User: The target is cell division protein SepF from Synechococcus.

Target sequence: MIFCFLPPELLILHCSKHADAFIAGAAIREQKSVLINTQAMEPKAAQRLLDFVAGAVHALSGNALRISADCFLFTPYQVLVDLMPSDELDFVHT

Starting nanobody, numbered sequentially along the chain: EVQLVESGGGVVQPGRSLRLSCAASGFTFSMHAMHWVRQAPGKGLEWIGNIDGFGAPSYNPSLKSLVTISRDDSTNTLYLQMNSLRAEDTAIYYCARSEGFLGLGGLEDIDSWGKGTLVTVSS

The predicted pose of the binder on its target:
């Protein structure tokens, strides 16, 4: 008998194609946070994927944070994100 | 039809502040990042900054301390506040729409342009 009693609260996606956006969207609808790495994607495809996920997150009153050029954190409404002091860390307001 | 209409331009003395407005219509304003771009006489386009669909602004590092971008989704209006204006700030200022929600990609992200408003900084 295999049990996973608690679903993961944070999904880490190394995206390679636009369809991976649907996995991120589903996770956000289920009140999970999603960390998206787009390093393996062509820049325009990455932009389209990120715009899709950002739109879904916004519709659900969630948050987005760009961690680096290729890495974004999306969180549901109730997840509090503390910023550590850093000259390069930006937080996207909702 | 997408329409972007800038206003608030004109002649202004150095050291003063100026706020430009952009009235948007013909699309769902709240679903697009919006950009400000300027072109000084005889120069190329200079990206000033944008504001994404969450309302978070980003700026050209060389202008960051001089400008503030904001949006009011209830009135479909984009704003540019410019402080401590100098002669080199004389330019045509354009409101521009991003094809996307986050506005990643600077000038290459723009799919619609306003006609621009002229700002002349002159003593």
């Amino acid at each position: 008998m295999i049990f996973c009693f608690l679903p993961p609260e944070l999904l880490i996606l190394h995206c390679s194609k636009h369809a991976d956006a649907f996995i991120a969207g589903a996770a956000i609808r289920e009140q999970k946070s999603v960390l998206i790495n787009t390093q393996a994607m062509e820049p325009k495809a990455a932009q389209r994927l990120l715009d899709f996920v950002a739109g879904a997150v916004h519709a659900l009153s969630g948050n987005a944070l760009r961690i680096s050029a290729d890495c974004f954190l999306f969180t549901p409404y109730q997840v509090l994100v503390d910023l550590m002091p850093s000259d390069e860390l930006d937080f996207v307001h909702t | 039809e997408v329409q972007l209409v800038e206003s608030g331009g004109g002649v202004v003395q150095p050291g003063r502040s100026l706020r430009l407005s952009c009235a948007a219509s013909g699309f769902t304003f709240s679903m697009h990042a919006m950009h400000w771009v300027r072109q000084a006489p005889g120069k190329g386009l200079e990206w000033i900054g944008n504001i994404d669909g969450f309302g978070a602004p980003s700026y050209n590092p060389s202008l960051k301390s001089l400008v503030t971008i904001s949006r009011d989704d209830s009135t479909n209006t984009l704003y540019l506040q410019m402080n401590s204006l100098r002669a080199e700030d004389t330019a045509i200022y354009y409101c521009a729409r991003s094809e996307g929600f986050l506005g990643l990609g600077g000038l290459e992200d723009i799919d619609s342009w306003g006609k621009g408003t002229l700002v002349t900084v002159s003593s």

All structures and outcomes here are computed predictions, and real binding may differ.

What does D52K/F101L do to the binder?

Reply: It brings a large predicted loss. Binder F101, in CDR3, starts out against target A54 and H58, with a backbone hydrogen bond to target D51, while binder D52 has no steady contact. The mutant cannot be placed reliably, so neither substitution can be singled out. The starting design remains the running best.

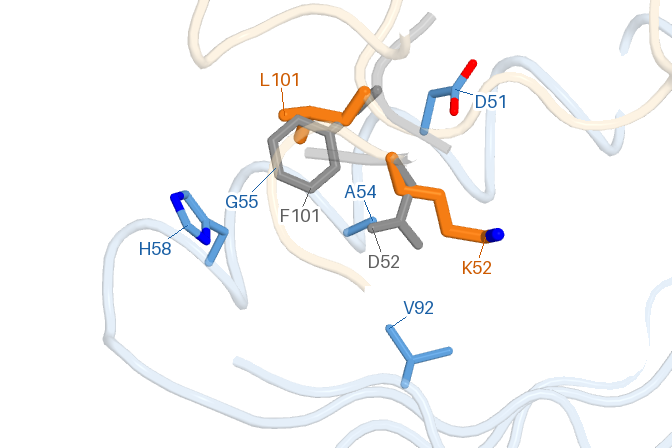
D52K/F101L overlaid on the earlier pose, with old side chains gray, new ones orange and target residues, including D51, A54 and H58, blue. Dashes in these pictures mark polar contacts in a single prediction; the text follows the consensus of the predictions, so the two can differ.

User: What about G53R/F54L?

Reply: This mutant is far inferior by the score. In CDR2, binder G53 only grazes target H58, whereas binder F54 rests on target A54, V57, H58 and A64. No dependable pose emerges after the change. Leucine may cover that patch less well than a ring, or arginine may crowd it.

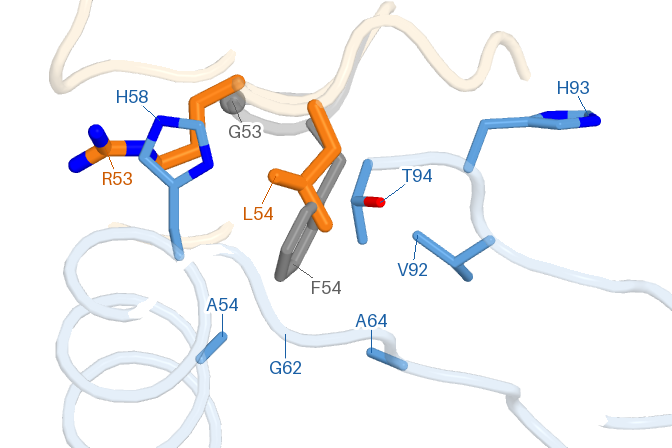
G53R/F54L on the earlier pose, near target A54, H58, G62 and A64.

User: How does F54Y/F101V fare?

Reply: It is predicted to weaken binding greatly. Both original phenylalanines lie against target A54 and H58, and altering them together leaves the pose uncertain. Tyrosine adds a hydroxyl that may be awkward to bury, and valine has much less reach, but their effects cannot be separated.

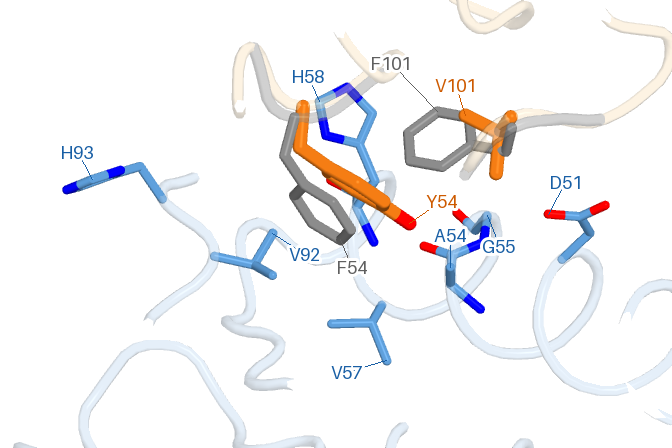
F54Y/F101V on the earlier pose, with target D51, A54, V57 and H58.

User: And A56N/F101L?

Reply: This is a predicted gain, and it becomes the running best. Binder A56 has no steady contact, but N56 hydrogen bonds to the backbone of target A64, in a strand. Binder L101 still meets target A54 and H58, without the backbone bond to D51, and binder F54 now also reaches target G62. The asparagine's bond is a plausible source of the gain, though it is not isolated. Since F101L is tolerated here, D52K looks the likelier problem in the first mutant.

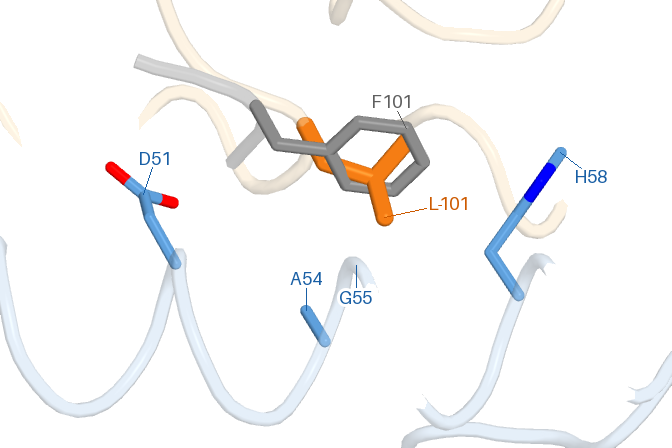
F101L beside target D51, A54, G55 and H58.

User: What happens with L102F/L107I?

Reply: The result is inferior by the score. Binder L102 sits on target L50 and A54, and phenylalanine keeps both while adding target A64 and F74. Binder L104 picks up target R66, and binder position 107 has no steady contact either way. The contacts do not explain the loss.

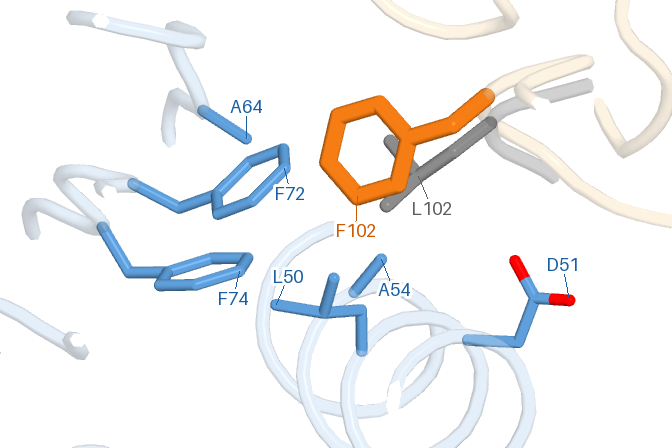
L102F among target L50, A54, A64, F72 and F74.

User: What is the effect of S58D/G100K?

Reply: It is predicted to strengthen binding, and both substitutions join the running best. Where binder G100 hardly reaches target D51, K100 lies against it and forms a salt bridge. Binder D58 brushes target R66, whereas serine has no steady partner. Elsewhere, binder L104 gains a backbone hydrogen bond to target Q47, and binder E108 a salt bridge with target K44. Each substitution puts a charge near its opposite, so either may contribute.

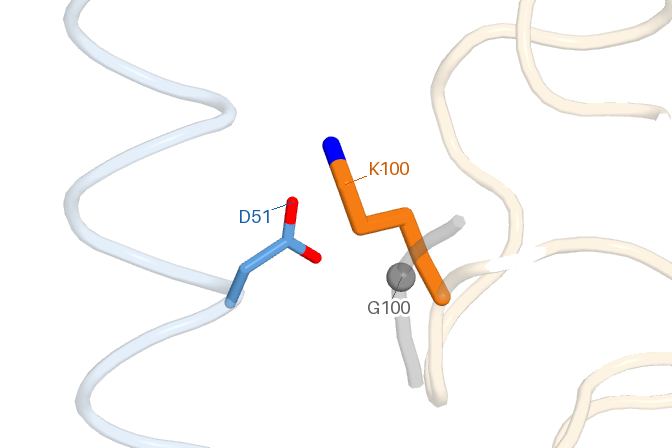
G100K next to target D51.

User: How about M31S/K100R?

Reply: The score is essentially unchanged, so the running best stays. Binder R100 keeps the salt bridge to target D51 and leans on target Q47, while binder position 31 only skims target H58 in both forms. Binder L104 trades target Q47 and L50 for R66, and binder G53 gains a backbone hydrogen bond to target H58. Either positive side chain seems acceptable at 100.

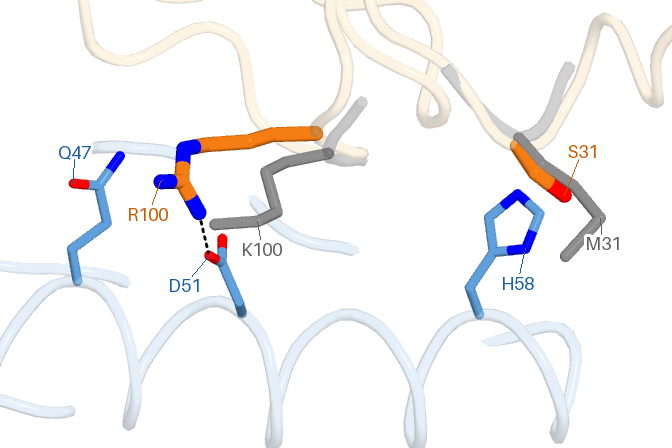
M31S/K100R with target Q47, D51 and H58.

User: What does G53A/G103S give?

Reply: It gives a predicted loss. Binder position 53 still just grazes target H58, and 103 still has no steady contact, but other contacts shift. Binder L102 leaves target L50 and A54, binder L104 moves its backbone hydrogen bond from target Q47 to R66, and binder K100 meets Q47. Glycine permits unusual backbone angles, so replacing it at 103 may reshape CDR3.

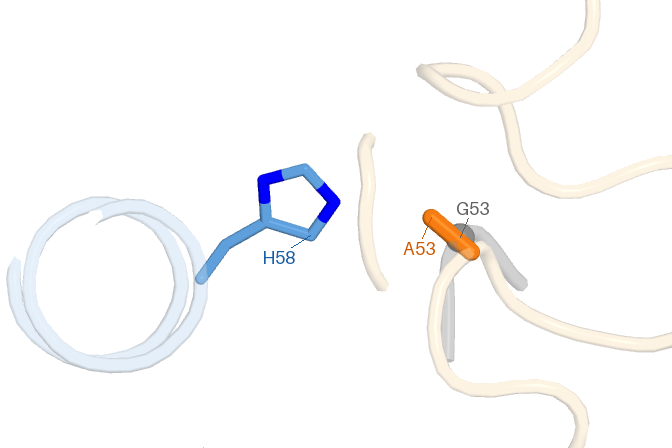
G53A beside target H58.

User: And F54M/K100H?

Reply: Binding is predicted to weaken. Binder M54 keeps most of the ring's contacts but misses target G62. Binder H100 touches target Q47 and D51, with a hydrogen bond to D51 replacing the salt bridge. Binder M31 settles against target H58, but binder S30 loses its backbone bond to that residue, and binder E108 loses target K44. Reduced coverage and poorer charge pairing could both matter.

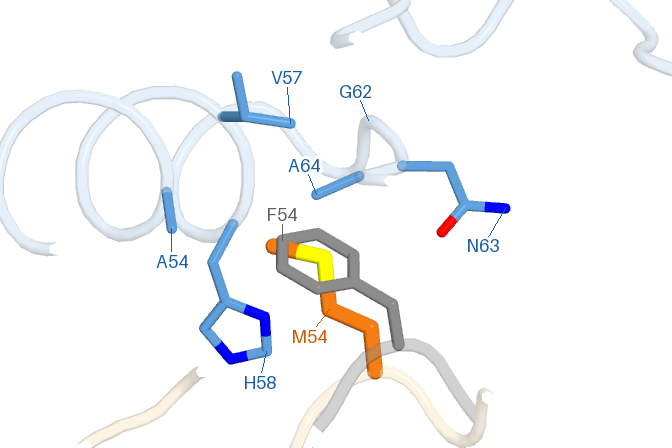
F54M against target A54, V57, H58, G62, N63 and A64.

User: What comes of F54D/G105Y?

Reply: The predicted loss is large. Binder F54 spans target A54, V57, H58 and G62 through A64, while binder G105 lightly touches target Q47. The mutant has no trustworthy pose. Burying aspartate's charge on a largely nonpolar patch is probably costly, and tyrosine might also disturb CDR3.

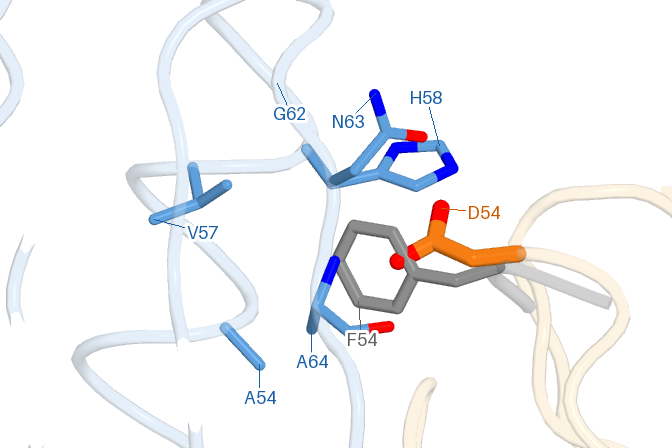
F54D on the earlier pose, facing target A54, V57, H58 and A64.

User: How does M31T/E108W compare?

Reply: By the score, it is far inferior. Binder M31 makes only glancing contact with target H58, but binder E108 forms a salt bridge with target K44 that tryptophan cannot make. Losing the charge or adding bulk may be responsible, though the mutant's placement is too uncertain to tell.

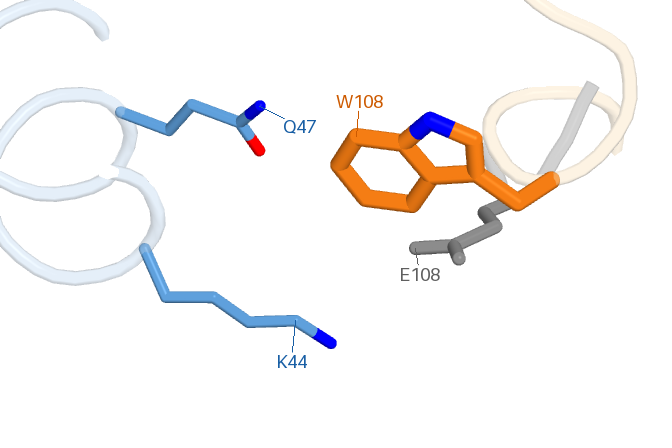
E108W on the earlier pose, near target K44 and Q47.

User: What about G53A/L101F?

Reply: This mutant is superior by the score and becomes the running best. Binder L101 touches target A54 and H58; the restored phenylalanine also covers target D51 and G55. Binder F101 and L102 both make backbone hydrogen bonds to D51, although binder K100 loses its salt bridge there. Binder A53, like glycine, only brushes target H58. The ring appears to seat CDR3 more snugly on the helix, but alanine may share the credit.

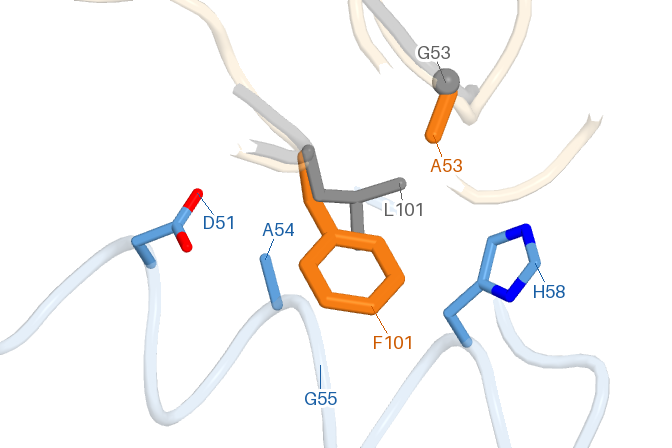
G53A/L101F with target D51, A54, G55 and H58.

User: What does S30N/F54P do?

Reply: It is predicted to weaken binding sharply. In the running best, binder S30 has a backbone hydrogen bond to target H58, and binder F54 lies between the target's helix and strand. No reliable pose remains. Proline removes the ring and constrains the backbone, making it the likelier cause.

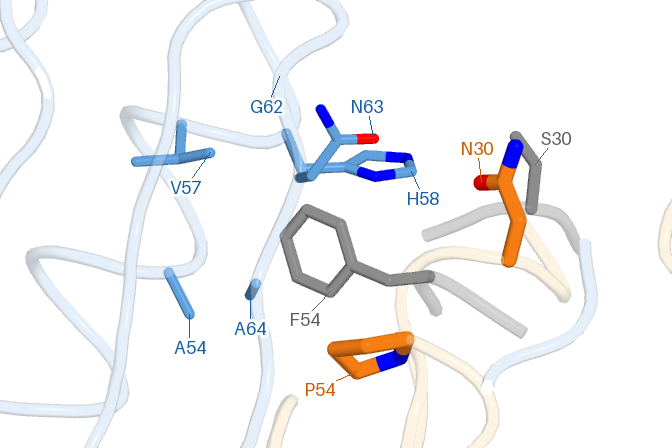
S30N/F54P near target A54, V57, H58 and A64.

User: And K100R/F101S?

Reply: A large predicted loss follows. Binder K100 merely rests on target D51, whereas R100 forms a salt bridge with it and a hydrogen bond to target Q47. However, binder S101 retains only a faint touch on target A54 from the ring's broad contact. Binder L102 also loses its backbone bond to D51, L104 its packing on Q47, and E108 its bridge to target K44. The added polar contacts apparently cannot replace the aromatic packing.

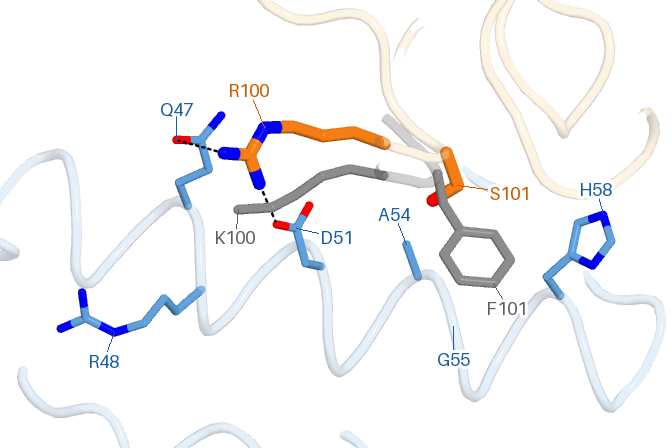
K100R/F101S beside target Q47, D51, A54 and H58.

User: How does A53S/L102W turn out?

Reply: It is far inferior by the score. Binder position 53 still skims target H58. Binder W102 keeps target A54 and reaches A64, F72 and F74, but gives up leucine's contact with target L50 and the backbone bond to target D51. Binder F101 also stops packing against D51. The bulky indole may pull the loop away from its seat on the helix.

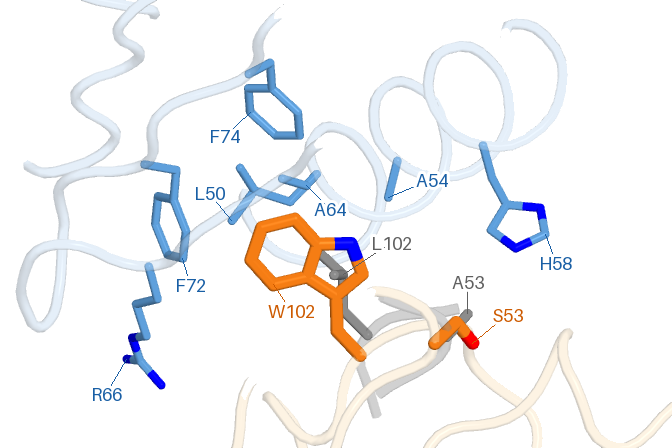
A53S/L102W among target L50, A54, H58, F72 and F74.

User: What about M31N/L102M?

Reply: The prediction is about level, and the running best is kept. Binder position 31 stays at the fringe of target H58. Binder M102 holds target A54 and exchanges target L50 and the D51 backbone bond for F72 and F74. A flexible chain may fit here more easily than the rings do, letting new contacts offset those lost.

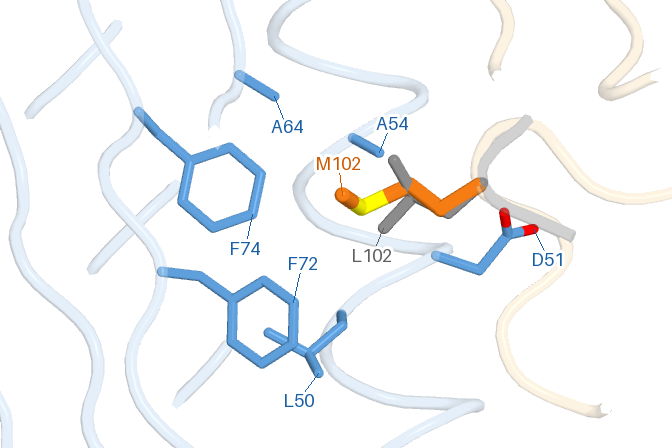
L102M with target L50, D51, A54, F72 and F74.

User: What is the outcome of F54N/K100I?

Reply: Binding is predicted to weaken greatly. The mutant replaces both binder F54, with its broad contact around target V57 and A64, and binder K100, which lies on target D51, and it has no clear pose. Small, polar asparagine is probably a poor stand-in for the ring, and isoleucine offers D51 no complementary charge.

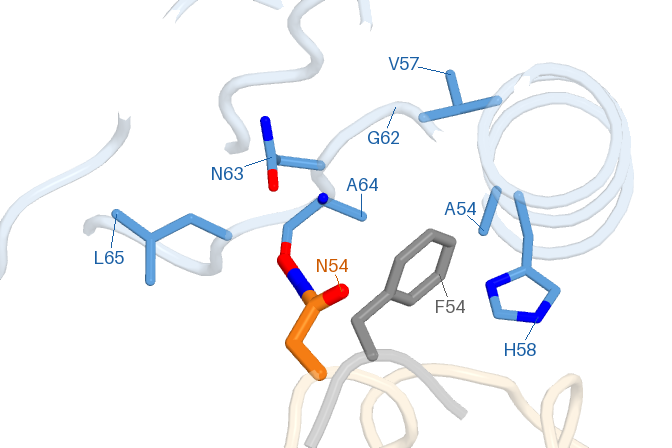
F54N near target A54, V57, H58, N63 and A64.

User: And S30N/F101V?

Reply: This is a predicted loss. Binder N30 preserves the backbone bond to target H58. Binder V101 keeps target A54 and H58 but loses G55 and D51, and the backbone bonds from binder 101 and 102 to D51 disappear. Salt bridges form from binder D58 to target R66 and from binder K100 to D51, yet again they seem unable to make up for the ring.

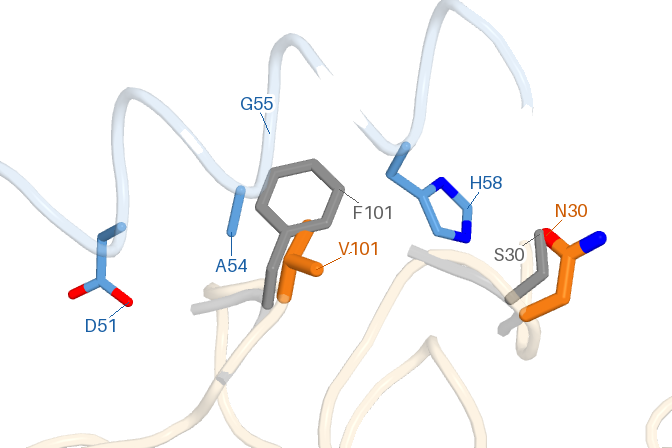
S30N/F101V beside target D51, A54, G55 and H58.

User: What happens with F54H/F101K?

Reply: The mutant is far inferior by the score. Both binder phenylalanines that lie against target A54 and H58 are replaced, and no convincing pose results. Histidine is smaller and more polar, and lysine is charged, so both plausibly suit this surface poorly.

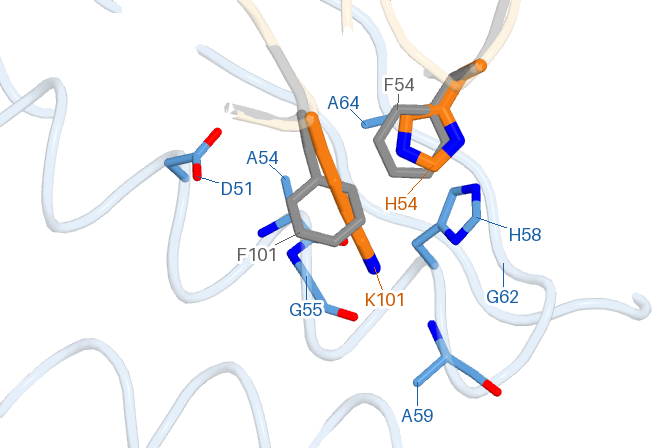
F54H/F101K on the earlier pose, with target D51, A54, H58 and A64.

User: Which design is best overall, and what does this target want from a binder?

Reply: The best carries G53A/A56N/S58D/G100K, with the original F101 restored. It is far superior to the start by the score, and its predicted interface is moderately confident.

Final sequence: EVQLVESGGGVVQPGRSLRLSCAASGFTFSMHAMHWVRQAPGKGLEWIGNIDAFGNPDYNPSLKSLVTISRDDSTNTLYLQMNSLRAEDTAIYYCARSEKFLGLGGLEDIDSWGKGTLVTVSS

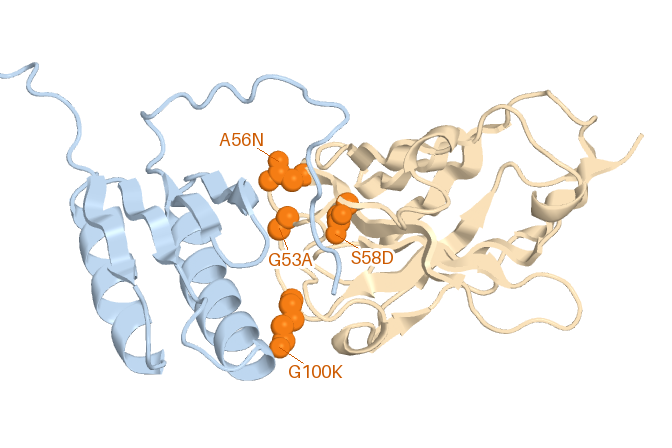
The whole final complex, with the target pale blue, the binder pale orange and side chains that differ from the start as orange spheres.

The predictions favor a hydrophobic core around target A54 and H58, built on phenylalanines at binder positions 54 and 101. Every mutant replacing F54 scores lower, though each also carries another substitution. At 101, leucine is workable, but the ring covers more of the helix and comes with backbone hydrogen bonds to target D51. Binder 102 suits leucine or perhaps methionine, and binder L104 extends the core over target Q47, L50 and F72.

Around that core, the predictions favor matching polar groups: binder N56 for the backbone of target A64, lysine or arginine at binder 100 near target D51, binder E108 opposite target K44, and possibly binder D58 near target R66.

They disfavor small, polar or charged replacements for the two phenylalanines, aromatic bulk at binder 102 and, less certainly, changes to binder D52, G103, G105 or E108. Extra contacts or salt bridges are not expected to help when they come at the expense of the aromatic core.